# A nanobody at the surface of a cyanobacterial protein

The target is the Lipoproteins-like protein from Synechococcus elongatus.

Target sequence: MKQFIFASSAAIALLTPTSALASEVWATVYHSSYHNGRTASGERFNYYGYTAASARYPMGTQLQVSRGGRSVTVRVNDRCNCDLDLAYGAMRDLGGHSNWSGPVRVRVLR

Starting nanobody, numbered sequentially along the chain: EVQLVESGGGLVQPGGSLTLSCAASGSIRKFYNAAWYRQAPGKKRELVAGISSSGTPHYMDSVKGRFTISRDNAKNSVYLQMNSLRAEDTAVYYCAAFFRGYGRKMYWGQGTLVTVSS

The predicted pose of the binder on its target:
Amino acid sequence: MKQFIFASSAAIALLTPTSALASEVWATVYHSSYHNGRTASGERFNYYGYTAASARYPMGTQLQVSRGGRSVTVRVNDRCNCDLDLAYGAMRDLGGHSNWSGPVRVRVLR
Amino acid sequence: EVQLVESGGGLVQPGGSLTLSCAASGSIRKFYNAAWYRQAPGKKRELVAGISSSGTPHYMDSVKGRFTISRDNAKNSVYLQMNSLRAEDTAVYYCAAFFRGYGRKMYWGQGTLVTVSS
Repeated sequence: MKQFIFASSAAIALLTPTSALASEVWATVYHSSYHNGRTASGERFNYYGYTAASARYPMGTQLQVSRGGRSVTVRVNDRCNCDLDLAYGAMRDLGGHSNWSGPVRVRVLR
Repeated sequence: EVQLVESGGGLVQPGGSLTLSCAASGSIRKFYNAAWYRQAPGKKRELVAGISSSGTPHYMDSVKGRFTISRDNAKNSVYLQMNSLRAEDTAVYYCAAFFRGYGRKMYWGQGTLVTVSS
């Protein structure tokens, strides 16, 4: 039942329009002092969670974020004057440190 | 208020080169990190290259080997050397940056147009 899922992924990457490709953005990490602060969504920010601030993606959007062969799912729950500002929990799972910045690939899941 | 001022855009033939510059003014604070984005007509703005606070460069795959990002902390400036230019590199190029002590505010320049045509 599940064995045919892999067979198509490599070929699709060569044929798909650019709308199927992930966007690349420059990501940063929240400073730990924001922990338990109120976000634009009204939720409290969890520094160790899996959320992001963004001006590019709407509130509530779920994103697959990828870096260096790792990926994580985050939900946009805050705003910033930035493309993507990640909770440390998400960046840690991407293999980054608490003050890392750099490119990530972003695919909207919904 | 920090202002980012880009320069160096223009018309160039395929295979040509341009150097884009981005200088920060209006603040004594230094770049924390910086990036170049581009936006072609009808497309979303996309990351082209970035440089971390430690000077580590990052490039999107389509420009790797052709473009070089660098920074001069003494001049509070970031550069994008663009070599082997192609028609698909035609876009408005934007400098974007974070500054030490300014939190999560990303600053953007006004953009500089690069046109690659034969």

All structures here are computed, so every effect on binding is a prediction rather than a measurement.

## CDR1

Round 1. Is predicted binding lost with N33S?

Result: No, it improves, and this variant becomes the template for further substitutions. Like the original asparagine, the binder's Ser33 packs against target Trp26 and hydrogen-bonds to target Trp26 and Ser101. Elsewhere, binder Met60 meets target Glu24, while binder Arg104 loses a hydrogen bond to the target's Arg79 backbone. These contacts don't clearly explain the gain, though a shorter polar side chain may fit more easily beside the tryptophan.

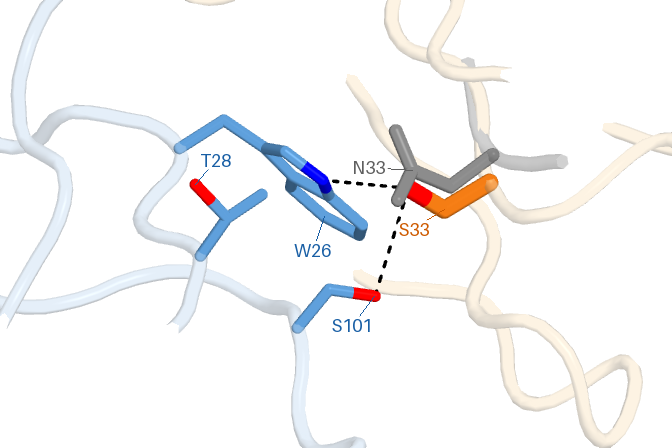
N33S beside target Trp26, Thr28 and Ser101, with the old side chain gray, the new one orange and target residues blue. Throughout, dashed lines are the polar contacts of just the one model drawn; only those that persist from model to model count as bonds in the text.

Round 2. In the model, does Y32F tighten or loosen the complex?

Result: Neither, and the template keeps Tyr32. Phenylalanine lacks the hydroxyl, and the hydrogen bond to the target's Asn99 backbone disappears, but the ring still rests against that residue. The bond appears dispensable.

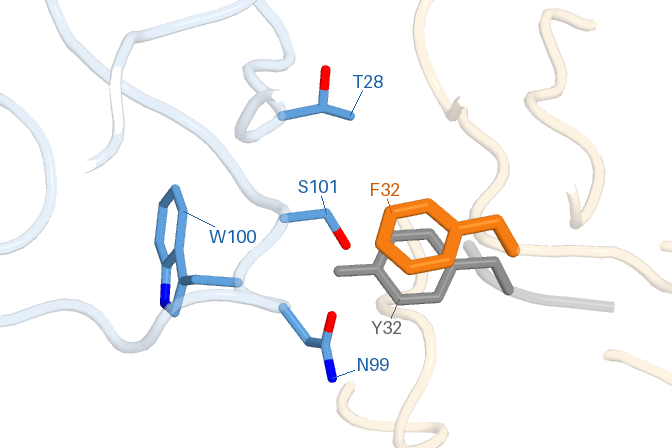
Y32F with target Thr28, Asn99, Trp100 and Ser101.

## CDR3 and CDR2

Round 3. Does R104I improve predicted binding, or is it a liability?

Result: It's neutral, so Arg104 stays. This CDR3 arginine lies against target Tyr30, Tyr34 and Asp85 and forms a salt bridge with target Asp78. Isoleucine instead meets target Thr28, Cys82 and Asp85. Binder Phe98 loses its packing, while binder Arg100 and Tyr102 gain hydrogen bonds to the target, so the loop may be compensating.

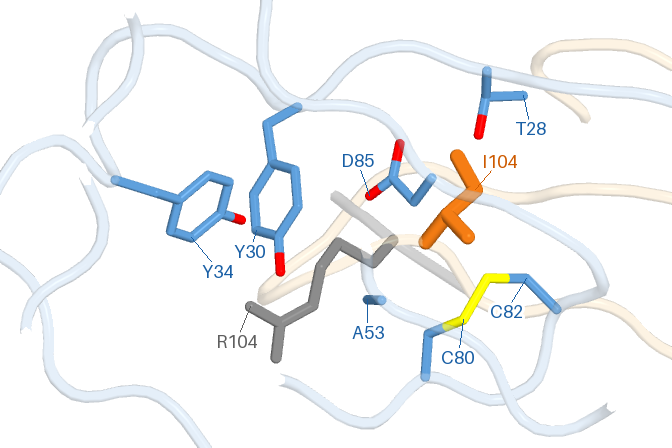
R104I among target Thr28, Tyr30, Tyr34, Ala53, Cys80, Cys82 and Asp85.

Round 4. What does G50M do to predicted affinity?

Result: It lowers it sharply, and the template is unchanged. Gly50 in CDR2 only grazes target Trp26, and with methionine there the nanobody cannot be reliably placed. Having no side chain, glycine probably leaves room that the tryptophan needs.

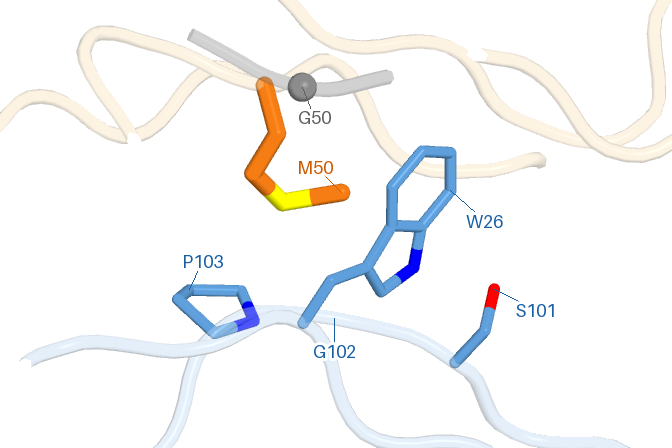
G50M near target Trp26, Ser101, Gly102 and Pro103.

Round 5. What is the computed verdict on H58Y, R100G and M106F together?

Result: Strongly beneficial, and all three enter the template. In CDR2, Tyr58 covers target Trp26 and Pro103 as histidine did, with a larger ring. In CDR3, position 100 has no consistent target contact before or after. Binder Phe106 keeps methionine's packing against target Cys82 and extends it to Asn81 and Asp85. Its backbone still hydrogen-bonds to target Asn81, though the backbone-to-backbone bond is gone. Broader aromatic surfaces may help, but no single substitution can take the credit.

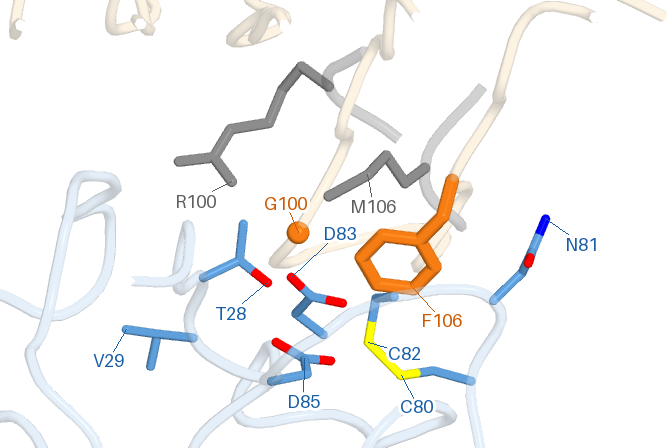
M106F and R100G with target Thr28, Val29, Cys80, Asn81, Cys82, Asp83 and Asp85.

## Around the target's Trp26 and Tyr34

Round 6. Is predicted binding lost with S33V, T56N and F98L?

Result: Yes, it declines steeply, and none is kept. Binder Val33 still touches target Trp26 but cannot make serine's hydrogen bond. In CDR3, Leu98 hardly reaches target Thr28, where phenylalanine packed, and CDR2 position 56 has no lasting contact either way. Binder Ala35 also loses Trp26, and contacts with target Asn81 rearrange. The changes at 33 and 98 are both plausible causes.

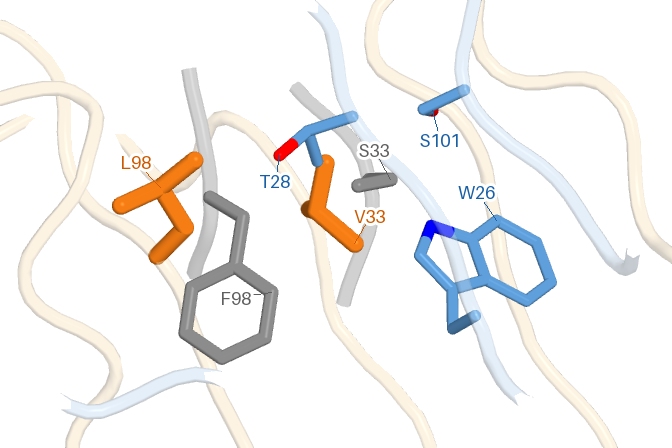
S33V and F98L with target Trp26, Thr28 and Ser101.

Round 7. Does S33N tighten or loosen the modelled complex?

Result: It loosens it greatly, so Ser33 stays. Serine packs and hydrogen-bonds with target Trp26, whereas restoring asparagine leaves no dependable binding pose. Asparagine made those contacts in the starting nanobody, so its extra bulk may be harder to accommodate in this template.

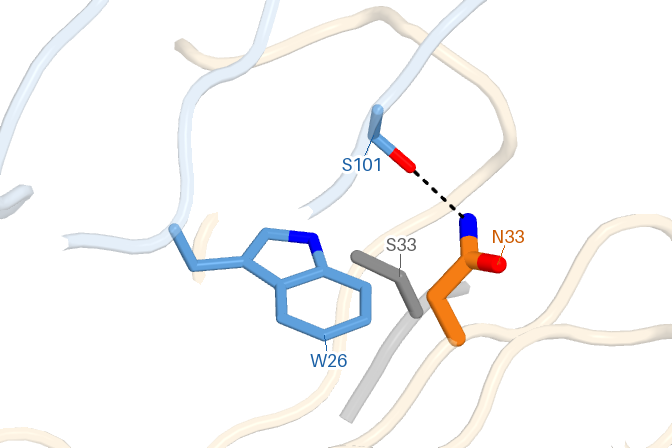
S33N beside target Trp26 and Ser101.

Round 8. Do A35S, G50V and G100D improve predicted binding, or are they a liability?

Result: They're a serious liability and are dropped. In the template, binder Ala35 and Gly50 border target Trp26, while Gly100 has no regular partner. The variant's placement is too uncertain to read contacts from. Valine may crowd the tryptophan, or serine may suit its ring less than alanine, but the effects can't be separated.

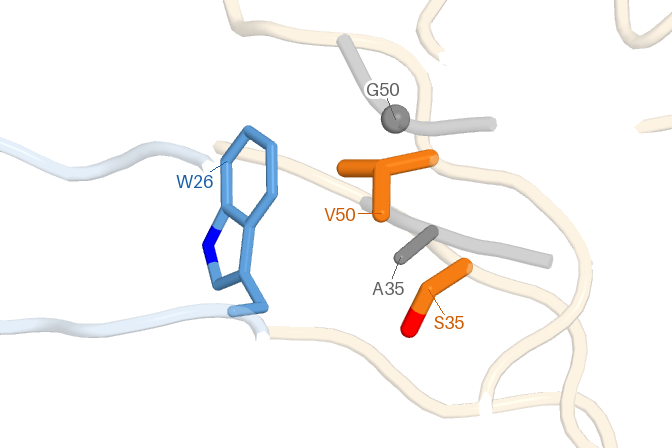
G50V and A35S around target Trp26.

Round 9. What does R104M do to expected affinity?

Result: It leaves it about the same, and the template keeps arginine. Methionine gives up the salt bridge to target Asp85 and the packing against target Tyr30 and Tyr34, merely brushing Val29 and Tyr34. The contacts don't explain why this costs so little. Perhaps stripping water from the charged groups offsets what their pairing earns.

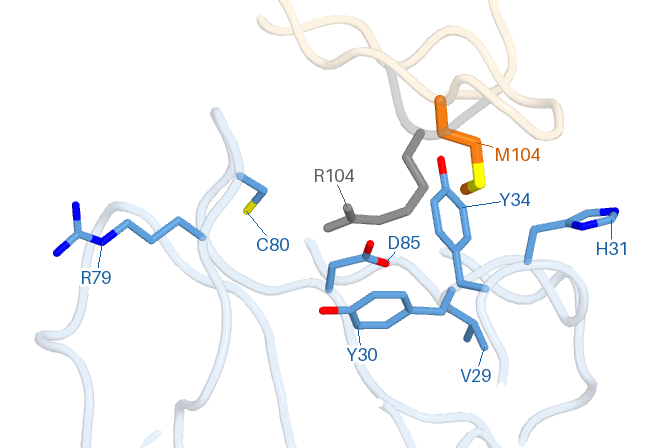
R104M with target Val29, Tyr30, His31, Tyr34, Arg79, Cys80 and Asp85.

Round 10. What is the predicted verdict on S33R?

Result: Highly detrimental, and it is not kept. With arginine replacing the binder's serine, no convincing complex emerges. A long, charged side chain probably cannot fit where the small hydroxyl bonds to target Trp26.

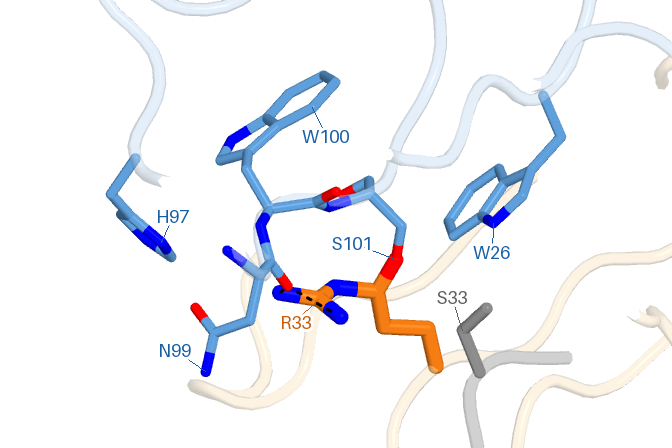
S33R with target Trp26, His97, Asn99, Trp100 and Ser101.

## Beside the target's Asn99 and Ser101

Round 11. Is predicted binding lost with S52N?

Result: No, it's strengthened, and Asn52 joins the template. At this CDR2 position, both serine and asparagine only skim target Trp26 and Ser101. The amide reaches farther than the hydroxyl, but no new contact accounts for the gain.

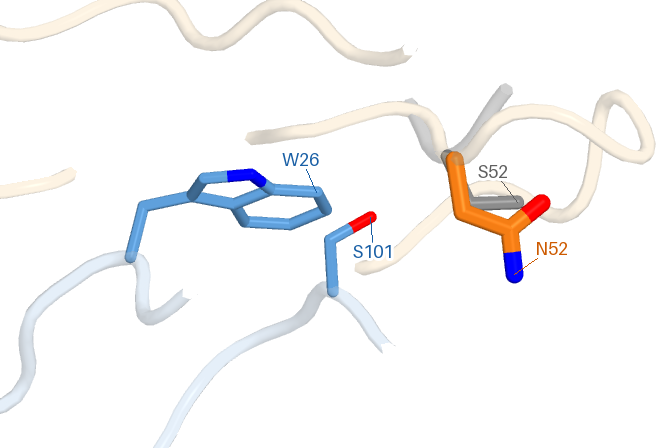
S52N near target Trp26 and Ser101.

Round 12. In the model, do R29S, Y32K and T56N tighten or loosen the complex?

Result: Neither, and the template stands. Binder positions 29 and 56 make no persistent target contact before or after. In CDR1, Lys32 leans on target Asn99 as tyrosine did, suggesting that its long hydrocarbon stem can stand in for a ring.

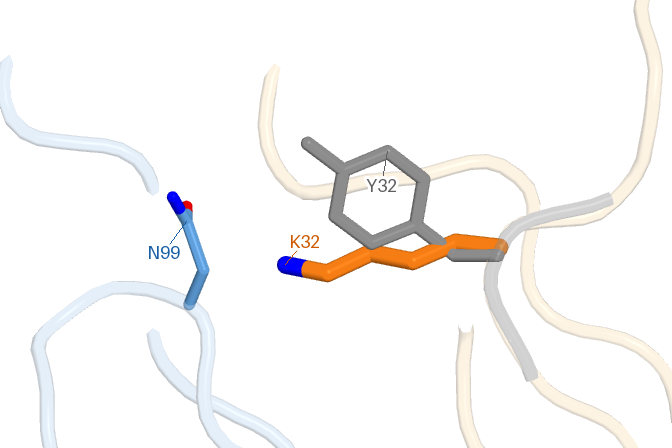
Y32K beside target Asn99.

Round 13. Does S53G improve computed binding, or is it a liability?

Result: It's neutral, and Ser53 remains. This CDR2 position makes only glancing contact with target Ser101 in either form, so the hydroxyl seems to contribute little.

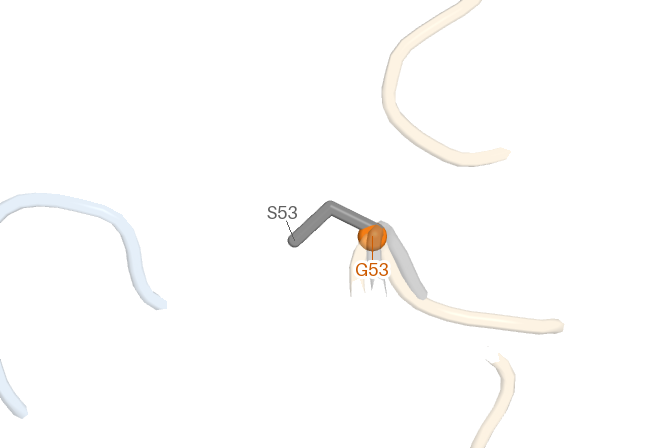
S53G, with no target residue near enough to be drawn.

## The CDR3 loop and the face against target Trp26

Round 14. What do N52T, G101F and R104E do to predicted affinity?

Result: They lower it drastically, and none is adopted. In the template, binder Asn52 lightly touches target Trp26 and Ser101, and binder Gly101 grazes target His31 and Tyr34. Binder Arg104 forms salt bridges with target Asp78 and Asp85, which could repel a glutamate. The variant has no trustworthy pose, however, and added bulk at 101 or the loss of Asn52 could also matter.

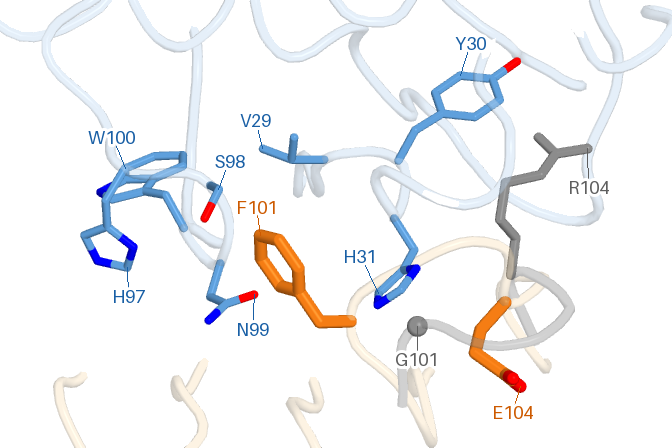
R104E and G101F laid onto the earlier design's pose, with target Val29, Tyr30, His31, His97, Ser98, Asn99 and Trp100.

Round 15. What is the modelled verdict on G103N?

Result: Neutral, so Gly103 stays. This CDR3 residue hydrogen-bonds to target Tyr34 through its own backbone. Asparagine preserves that bond, which may be why the side chain makes little difference.

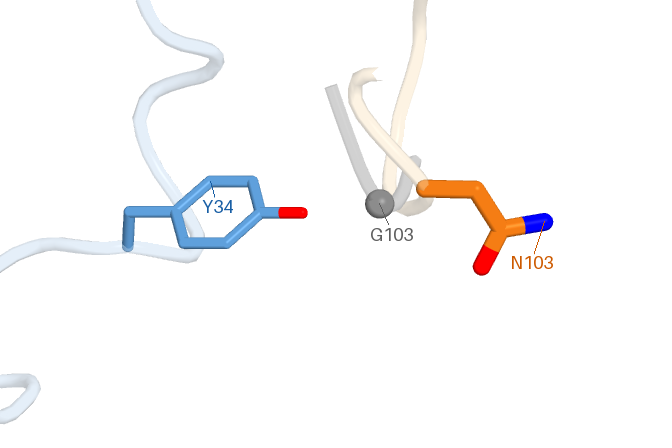
G103N beside target Tyr34.

Round 16. Is predicted binding lost with S33E, G50R and G103V?

Result: Yes, it falls heavily, and the template is retained. The variant cannot be positioned with any certainty. Large, charged side chains replace binder Ser33 and Gly50 next to target Trp26, making crowding a likely cause. Valine might also disturb the CDR3 backbone that bonds to target Tyr34.

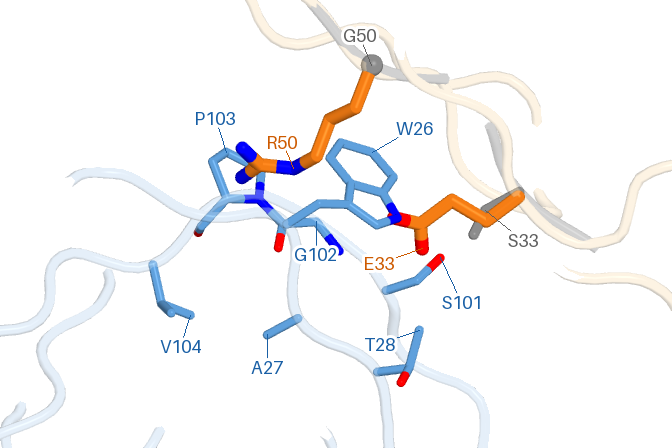
S33E and G50R laid onto the earlier design's pose, with target Trp26, Ala27, Thr28, Ser101, Gly102, Pro103 and Val104.

Round 17. Do S33G, Y58L and R104Y tighten or loosen the computed complex?

Result: They loosen it severely and are set aside. No reliable pose shows the new contacts. Glycine removes the binder hydroxyl that bonds to target Trp26, leucine removes the ring covering target Trp26 and Pro103, and tyrosine cannot form salt bridges with target Asp78 and Asp85. Since position 104 tolerated other uncharged residues, the first two are reasonable suspects, though neither is isolated.

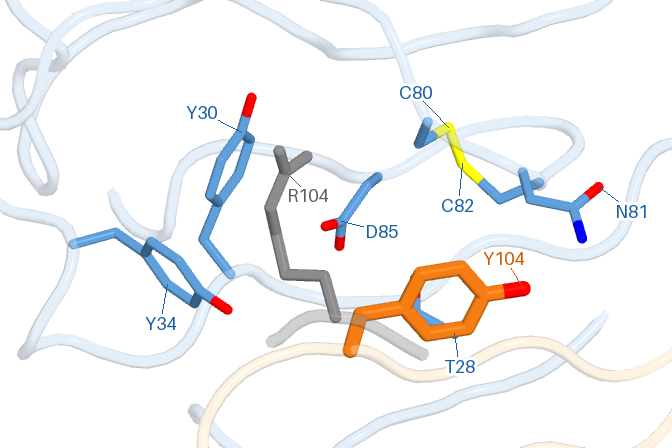
R104Y with target Thr28, Tyr30, Tyr34, Cys80, Asn81, Cys82 and Asp85.

Round 18. Does S33F improve predicted binding, or is it a liability?

Result: It's a major liability, and Ser33 stays. Phenylalanine packs against target Trp26 and Thr28 but forfeits the hydrogen bond. Although binder Asn52 gains contact with Trp26, binder Ala35, Tyr37 and Leu47 all lose their packing against it. The bulky ring appears to pry the tryptophan away from its other partners.

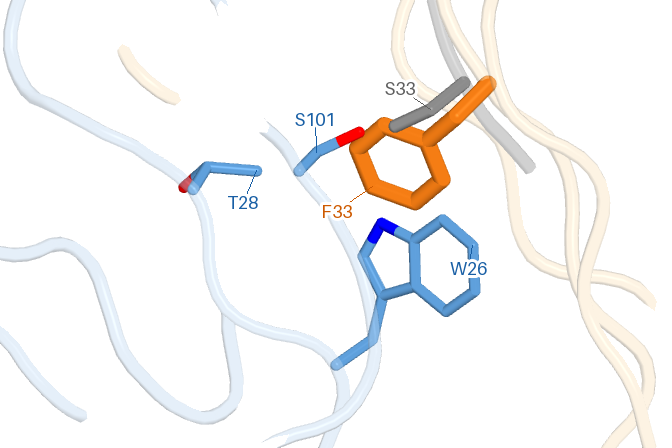
S33F with target Trp26, Thr28 and Ser101.

## The whole interface

The best design is the template from round 11. It carries N33S, S52N, H58Y, R100G and M106F, and is predicted to bind far better than the starting nanobody, with a confidently modelled interface.

Final sequence: EVQLVESGGGLVQPGGSLTLSCAASGSIRKFYSAAWYRQAPGKKRELVAGINSSGTPYYMDSVKGRFTISRDNAKNSVYLQMNSLRAEDTAVYYCAAFFGGYGRKFYWGQGTLVTVSS

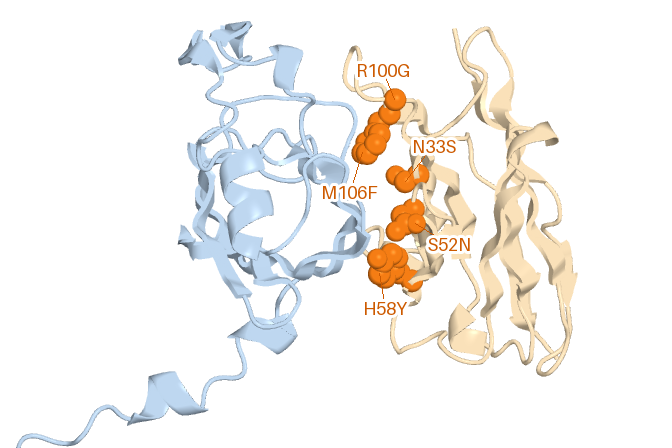
The final complex, with the target pale blue, the binder pale orange and side chains that differ from the start as orange spheres.

Above all, the predictions favor a binder that cradles target Trp26 without crowding it. That means a small, hydrogen-bonding serine at binder position 33 and glycine at 50, with Ala35, Tyr37, Leu47 and Tyr58 packed around the tryptophan. Asparagine is preferred to serine at 52, for unclear reasons.

Nearby, binder Phe98 and Phe106 meet target Thr28, binder Phe106 and Trp108 engage target Asn81, and framework Tyr37 and Arg45 pair with target Asp83. Tyr58 and Phe106 are favored as a set with Gly100, while the framework residues were never varied.

Binder positions 32, 53 and 103 are more forgiving, and even the well-connected Arg104 can give way to isoleucine or methionine. The predictions argue most clearly against larger side chains at 33 or 50 and, more tentatively, against a negative charge facing target Asp78 and Asp85.